The target is a phage-related tail protein from Alphaproteobacteria, or possibly one domain of it: MTEAIAEIRTVALDAPIQRGEQTIESIQIRKPKSGELRGLALVELGQLKVDALTKLLPRVTMPMLTPAEVSNMDPADLLACGAEIGSFLLQRAQRTDALDR

The starting design is a minibinder of 72 residues: SELEEARRENRAAARKFQAEQREYLRRIFSAGGGELEELLREFFEMMERKAKVEERYLRRIAELEERERRAQ

Structure prediction before any mutation:
């Protein structure tokens, strides 16, 4: 459990997402598993390309965001999501490097 | 409730770090070569600090969620 919690990041939304009467004010992003990154280049994720994030964020957000919601996300919120994913990817690379020693 | 308050506090902390994060990214996008290395170091140190703070909040939230589940 502790390891799983260390692999979750909260993003507070500047523009909350409306789902009828429900308002999503924040989301949690978990660290992607290696299989979930297949077919996605780190460069595309780091460039905050909407297409790349639209494919990844629904798999790793809690509550799970739809592709449409990601496409309509406030740019500042999308940047925050991308930064967290980028942080996870660097942390993963560092961990892999340590294990390979 | 305790759970709702803990979640609110986590959101508030995340929002504060996100403001700091945006400022670093703005500076990084504007930086020259020598300036960039120092900014990246500071940015990753800030992200590490955020991760540590958030871990404490998420651990508390998980604990409170478990207590509510048991009470039901």
């Amino acid at each position: 459990m502790t390891e799983a919690i260390a692999e979750i990041r909260t993003v507070a939304l500047d523009a909350p997402i409306q789902r009828g009467e429900q308002t999503i004010e924040s989301i949690q992003i978990r660290k992607p598993k290696s299989g979930e990154l297949r077919g996605l280049a780190l460069v595309e994720l780091g460039q905050l390309k909407v297409d790349a994030l639209t494919k990844l964020l629904p798999r790793v957000t809690m509550p799970m965001l739809t592709p449409a919601e990601v496409s309509n996300m406030d740019p500042a919120d999308l940047l925050a999501c991308g930064a967290e994913i980028g942080s996870f990817l660097l942390q993963r690379a560092q961990r892999t490097d340590a294990l390979d020693r | 409730s305790e759970l709702e308050e803990a979640r609110r506090e986590n959101r508030a902390a995340a929002r504060k770090f996100q403001a700091e994060q945006r400022e670093y990214l703005r500076r990084i996008f504007s930086a020259g070569g020598g300036e960039l290395e120092e900014l990246l170091r500071e940015f990753f140190e800030m992200m590490e600090r955020k991760a540590k703070v958030e871990e404490r909040y998420l651990r508390r939230i998980a604990e409170l969620e478990e207590r509510e589940r048991r009470a039901q």

The site combines a strand of the target, running from Ile8 to Ala12, with a helical surface that includes Leu79, Ala80, Ala83 and Glu84. Target loops add Ile5, Asp14 and Leu90, and the binder lays two helices across this patch. All structures and outcomes here come from computed predictions of the interface, and no experiment supports them. Every mutation is in the binder, and each candidate is made from the running best and compared with it.

What does A14M + L58Q do to the starting design?

It is predicted to destabilize the complex severely. Binder Ala14 originally rests on target Thr10, and binder Leu58 on target Ile5 and Ile8. The candidate cannot be placed reliably, so its contacts are unknown. Methionine may crowd the strand, or polar glutamine may suit the two isoleucines poorly.

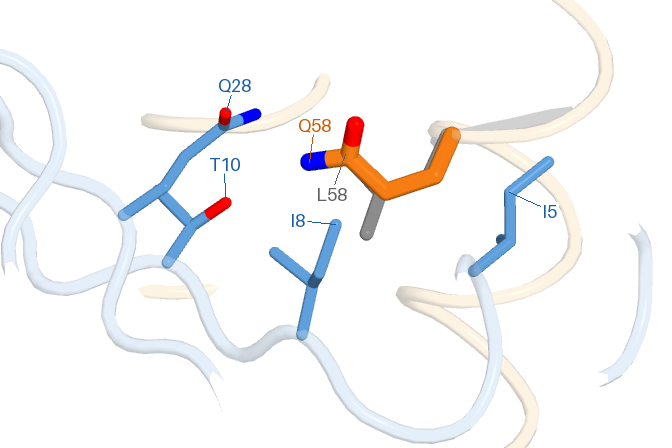
L58Q is overlaid on the earlier pose near target Ile5 and Ile8, with the old side chain gray, the new one orange and target residues blue. Each close-up shows one of several predicted models, with close polar atoms joined by dashes; only those that persist from model to model count as bonds in the text.

How does R22W + L25K fare?

Strong destabilization is predicted, again without a trustworthy binding geometry. The binder gives up the arginine that forms a salt bridge with target Asp14, and puts a charge where leucine meets hydrophobic target Leu79. Either could be responsible.

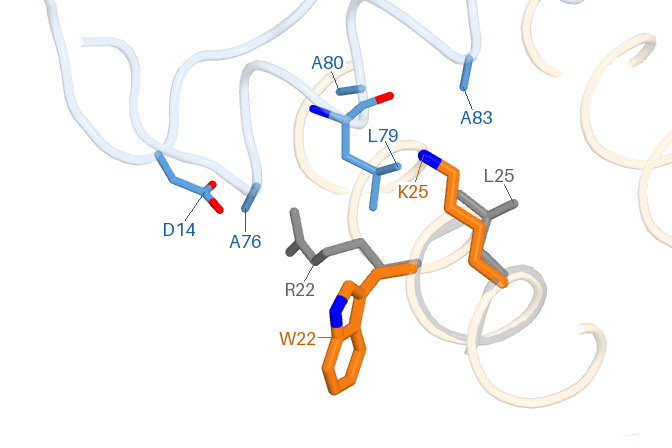
R22W + L25K is overlaid on the earlier pose near target Asp14 and Leu79.

What happens with R11I + R26A?

The pair is predicted to stabilize the complex and is carried forward in the running best. Binder Ile11 keeps the arginine's contact with target Ser26 but loses its packing and salt bridge with target Glu25. Binder position 26 has no lasting contact before or after. These contacts do not explain the gain, though they suggest that the Glu25 bridge is dispensable.

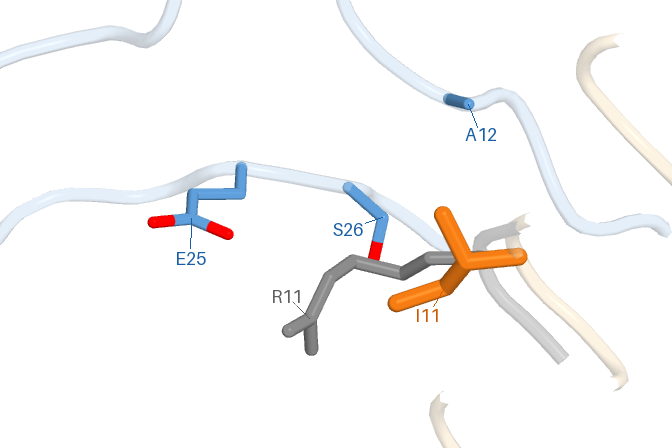
R11I is shown with target Ala12, Glu25 and Ser26.

What is the effect of A14Y + R15H?

It is predicted to destabilize the complex greatly, and no dependable pose emerges. In the running best, binder Arg15 lies against target Ala12 and pairs with target Asp14, which a shorter, mostly neutral histidine would struggle to do. Tyrosine may also be too large for the alanine's place against target Thr10.

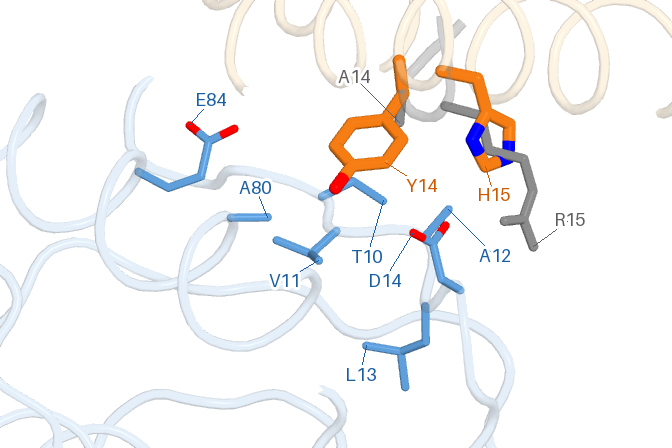
A14Y + R15H is shown with target Thr10, Ala12 and Asp14.

How does the complex respond to E54D + E55V?

A large stabilization is predicted, and both mutations join the running best. Binder Asp54 still sits against target Arg9 and Thr10 and hydrogen-bonds to the Thr10 backbone, although it loses the bond to that side chain and lies near the like charge of target Glu84. Binder Val55 reaches target Ile5 as well as Ala6. Elsewhere, binder Asn10 gains packing on target Thr10, while binder Leu58 leaves target Ile5. The shorter acid may fit the strand better, and valine adds nonpolar contact, but this candidate cannot separate the two.

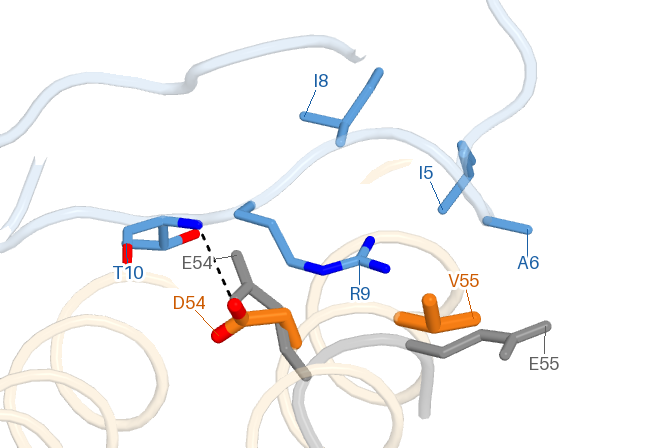
E54D + E55V is shown with target Ile5, Ala6, Arg9 and Thr10.

What follows from K50Y + A51G?

This candidate is predicted to destabilize the complex sharply. Binder Lys50 links both parts of the site, with a hydrogen bond to the target Thr10 backbone and a salt bridge to target Glu84. Tyrosine makes neither. Binder Gly51 only grazes target Arg9, where alanine sits snugly, and glycine may also loosen the helix.

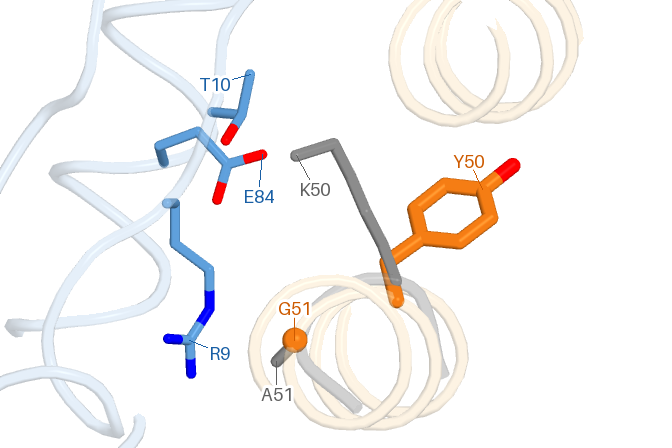
K50Y + A51G appears beside target Arg9, Thr10 and Glu84.

Where does N10M + V55E leave the design?

Predicted stability is about the same, so the running best stays. Binder Met10 still leans on target Thr10, without asparagine's hydrogen bond. Binder Glu55 keeps target Ala6 but lets go of target Ile5, which binder Leu58 picks up, perhaps in compensation.

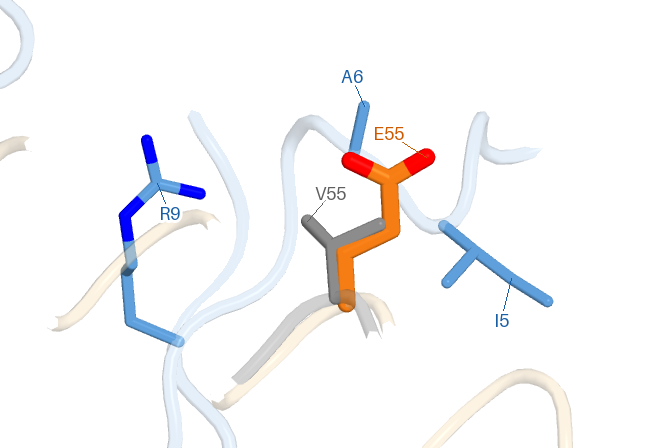
V55E appears beside target Ile5, Ala6 and Arg9.

What does Q21R + F43V bring?

It is predicted to destabilize the complex. Binder Arg21 keeps glutamine's contact with target Ala83 and even adds a salt bridge to target Glu84. However, the faint contact of binder Phe43 with target Ala83 disappears, and binder Asp54 stops packing against target Thr10. The new bridge may come at the expense of the fit along the strand.

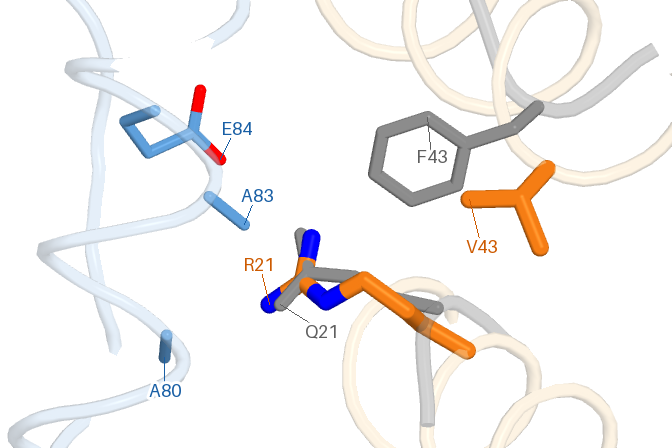
Q21R + F43V is drawn with target Ala80, Ala83 and Glu84.

How does A51S + D54N compare?

The prediction is a strongly destabilized complex. The contacts offer little explanation: binder Ser51 still meets target Arg9, and binder Asn54 keeps aspartate's packing and backbone bond while adding a hydrogen bond to target Thr10. Losing a negative charge beside target Arg9 might matter, as might serine's weaker tendency to form a helix.

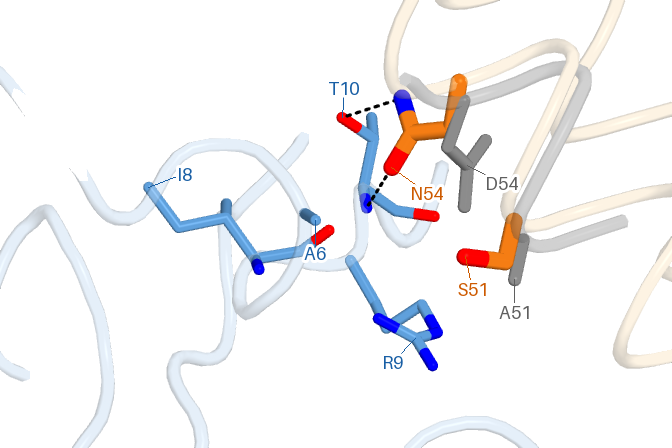
A51S + D54N is drawn with target Ile8, Arg9 and Thr10.

What about R22V + D54S?

Together they are predicted to destabilize the complex heavily. Binder Val22 cannot replace the salt bridge to target Asp14. Binder Ser54 bonds to the backbone of target Ile8 instead of Thr10 and no longer lies against target Arg9 or Thr10. Binder Asn10, Ala51 and Val55 also lose packing, which suggests a wider loosening.

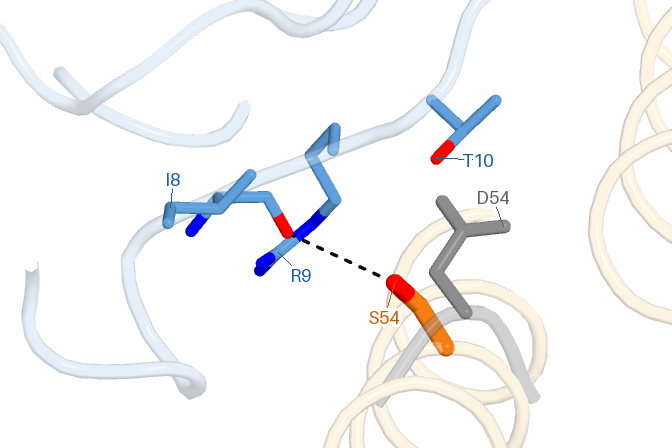
D54S is shown with target Ile8, Arg9 and Thr10.

What comes of F44K + A62M?

The complex is predicted to be about as stable as before, and neither mutation is kept. Binder Lys44 abandons phenylalanine's contacts with target Ser87 and Leu90, and binder Met47 also leaves Ser87. Meanwhile binder Met62 settles against target Ile5, which alanine only brushes. The changes may offset each other, or both may matter little.

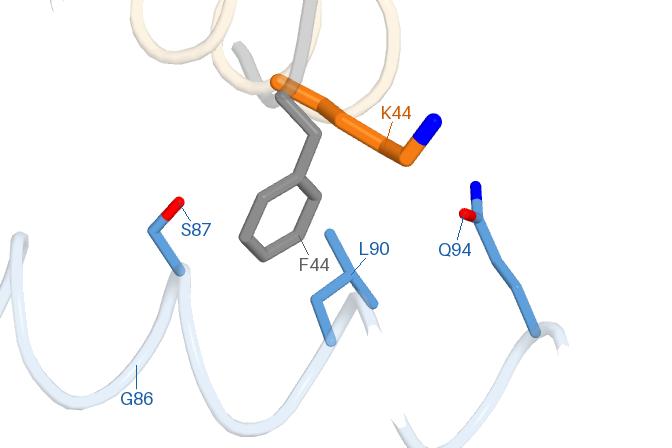
F44K is shown with target Gly86, Ser87 and Leu90.

How does S30K + V55E turn out?

No appreciable change in stability is predicted, and the running best stands. Binder position 30 stays off the target. Binder Glu55 again loses target Ile5, while binder Arg59 gains a hydrogen bond to the target Thr2 backbone. Since glutamate has now returned twice at little cost, E54D may account for more of the earlier gain than E55V, although neither is tested alone.

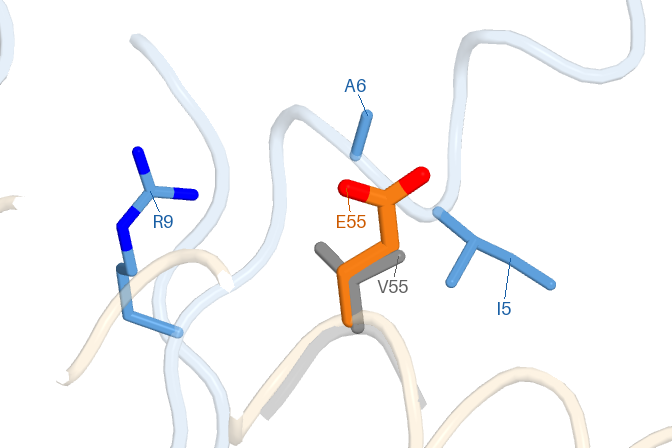
V55E is drawn with target Ile5, Ala6 and Arg9.

What does Q18A + F44S do?

This pair is predicted to destabilize the complex. Binder Gln18 fits against target Val11 and Ala80 and hydrogen-bonds to the target Ala12 backbone, and alanine does none of this. Binder Ser44 loses target Ser87 and Leu90, and the bridge from binder Arg15 to target Asp14 goes too. Because an earlier candidate tolerates losing Phe44, Gln18 seems the costlier loss.

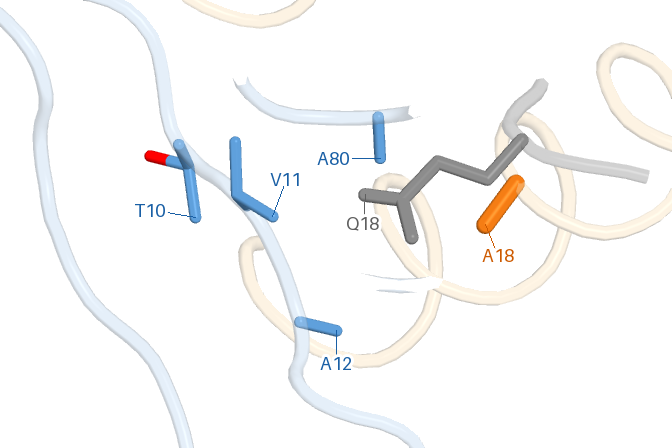
Q18A appears beside target Val11, Ala12 and Ala80.

What is the outcome of R22L + K50L?

Severe destabilization is predicted, and the binder finds no reliable placement. Leucines replace the positive side chains that pair with target Asp14 and Glu84, and a leucine side chain cannot hydrogen-bond to the target Thr10 backbone. Hydrophobic bulk appears to be a poor substitute at these polar spots.

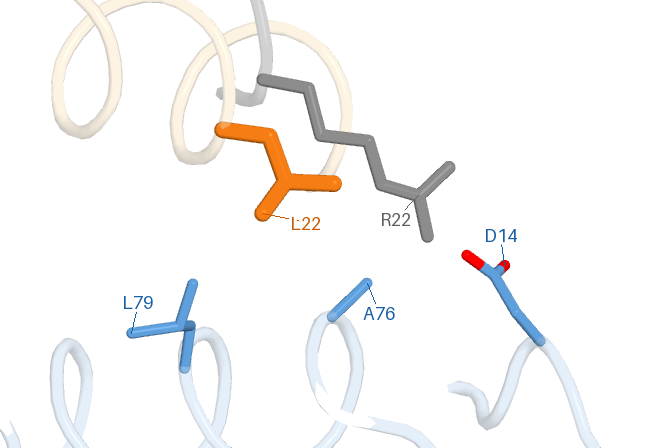
R22L appears beside target Asp14, Ala76 and Leu79.

How does M47V + K50N affect the complex?

It is predicted to destabilize it greatly. Binder Met47 stretches across target Ala83, Glu84 and Ser87, whereas valine keeps only Ser87. Binder Asn50, shorter than lysine and uncharged, holds neither target Thr10 nor Glu84. As in the candidate with K50Y, binder Asp54 also comes off target Arg9, so the lysine may help to position its neighbour.

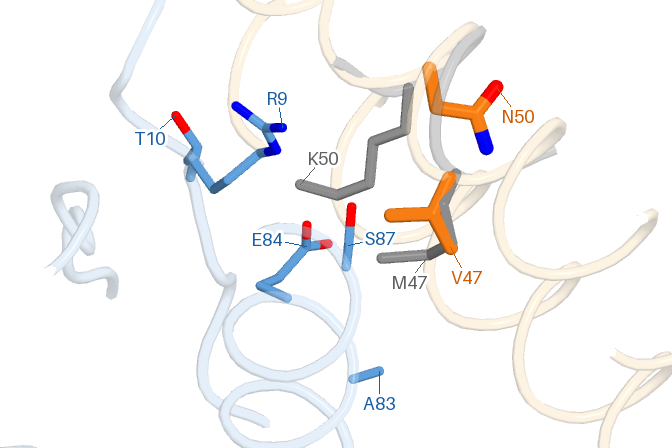
M47V + K50N is shown with target Thr10, Ala83, Glu84 and Ser87.

And what of M47V + A51G?

The complex is predicted to be destabilized, though by less. Binder Val47 only skims target Ala83, Glu84 and Ser87, and binder Gly51 hardly reaches target Arg9. Thinner packing and poorer helix formers are both plausible causes. Each of these mutations fares worse when its partner replaces binder Lys50, which again points to that lysine.

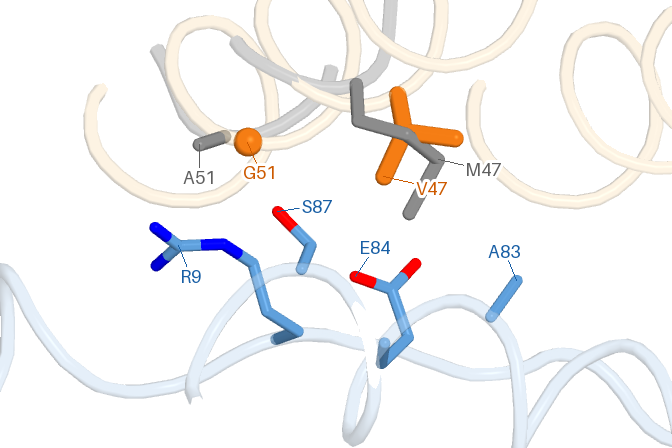
M47V + A51G is shown with target Arg9, Ala83, Glu84 and Ser87.

What results from Q21L + V55I?

A large destabilization is predicted. Binder Leu21 makes only glancing contact with target Ala80 and Ala83, where glutamine rests on Ala83. Binder Ile55 loses target Ala6 and scarcely meets Ile5. Binder Ala51 and Asp54 also lose packing on the strand, so the more hydrophobic side chains may be shifting the binder out of its close fit.

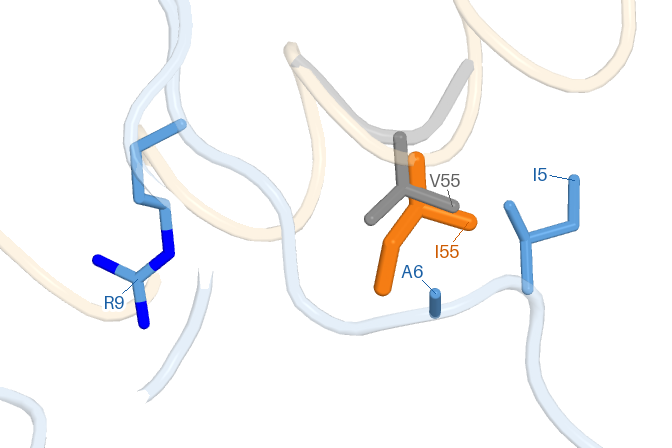
V55I is drawn with target Ile5, Ala6 and Arg9.

How does Q18M + R22E perform?

It is predicted to destabilize the complex. Binder Met18 trades glutamine's contacts, including the backbone hydrogen bond, for packing against target Asp14, Ala76 and Asp77. Binder Glu22 puts a negative charge near target Asp14, probably turning attraction into repulsion, and binder Arg15 loses its bridge to the same residue.

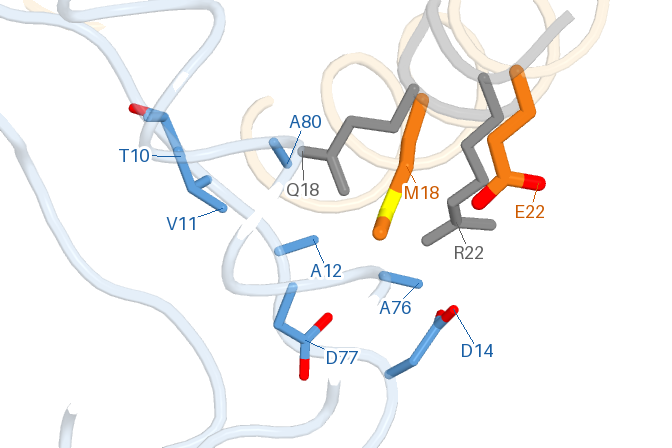
Q18M + R22E is drawn with target Ala12, Asp14, Ala76 and Asp77.

What happens with K50H + D54Q?

These mutations are predicted to destabilize the complex. Binder His50 loses lysine's links to target Thr10 and Glu84. Binder Gln54 preserves the packing on target Arg9 and Thr10 and the backbone bond, without placing an acid near Glu84. That may be why the penalty is milder than in the other candidates lacking Lys50.

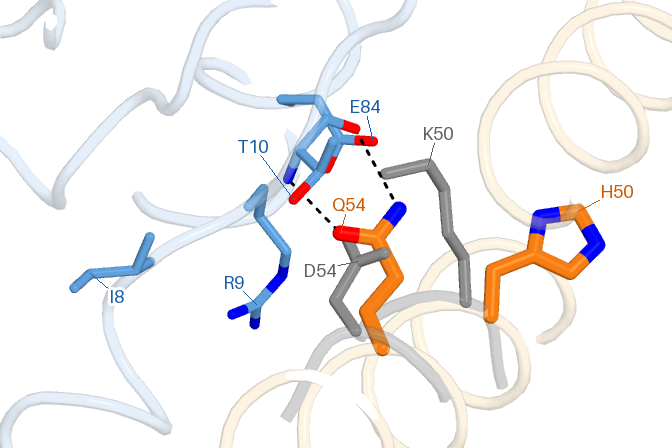
K50H + D54Q is shown with target Arg9, Thr10 and Glu84.

The best design overall carries R11I + R26A + E54D + E55V and is predicted to form a far more stable complex than the starting design: SELEEARRENIAAARKFQAEQREYLARIFSAGGGELEELLREFFEMMERKAKVDVRYLRRIAELEERERRAQ

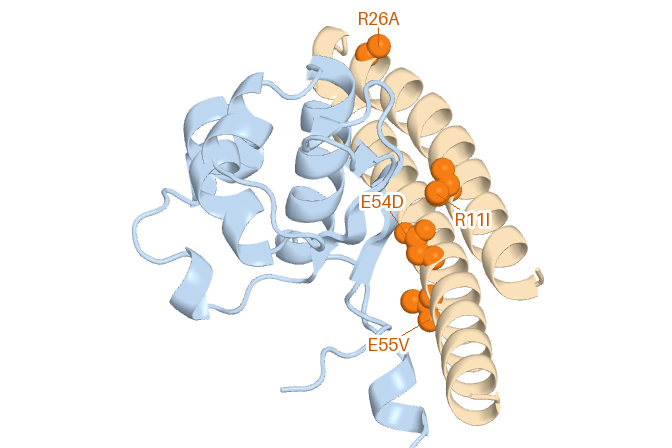
The whole final complex has the target in pale blue and the binder in pale orange, with side chains that differ from the start as orange spheres.

What, then, does this target want from a binder?

The predictions favor polar side chains that reach the backbone of the target strand, supported by positive charges facing its nearby acids. Binder Lys50 joins target Thr10 to Glu84, binder Gln18 bonds to target Ala12, and binder Arg15 and Arg22 both pair with target Asp14. At binder position 54, the best candidates have a short acid, aspartate, beside target Arg9 and Thr10. Because the mutations come in pairs, these individual roles remain inferences.

Around that polar core, the predictions favor close packing: small alanines at binder positions 14 and 51 against the strand, and binder Gln21, Leu25 and the long Met47 against the helical surface. Binder Val55 and Leu58 cover target Ile5, Ala6 and Ile8. There appears to be more freedom at binder positions 10, 11, 26, 30, 44 and 62, and position 55 accepts glutamate. The changes to avoid are those seen in candidates predicted to be less stable: replacing binder Lys50, Gln18 or Asp54, removing or reversing the charges facing target Asp14, adding bulk at binder position 14, and trimming the side chains at binder positions 47 and 51.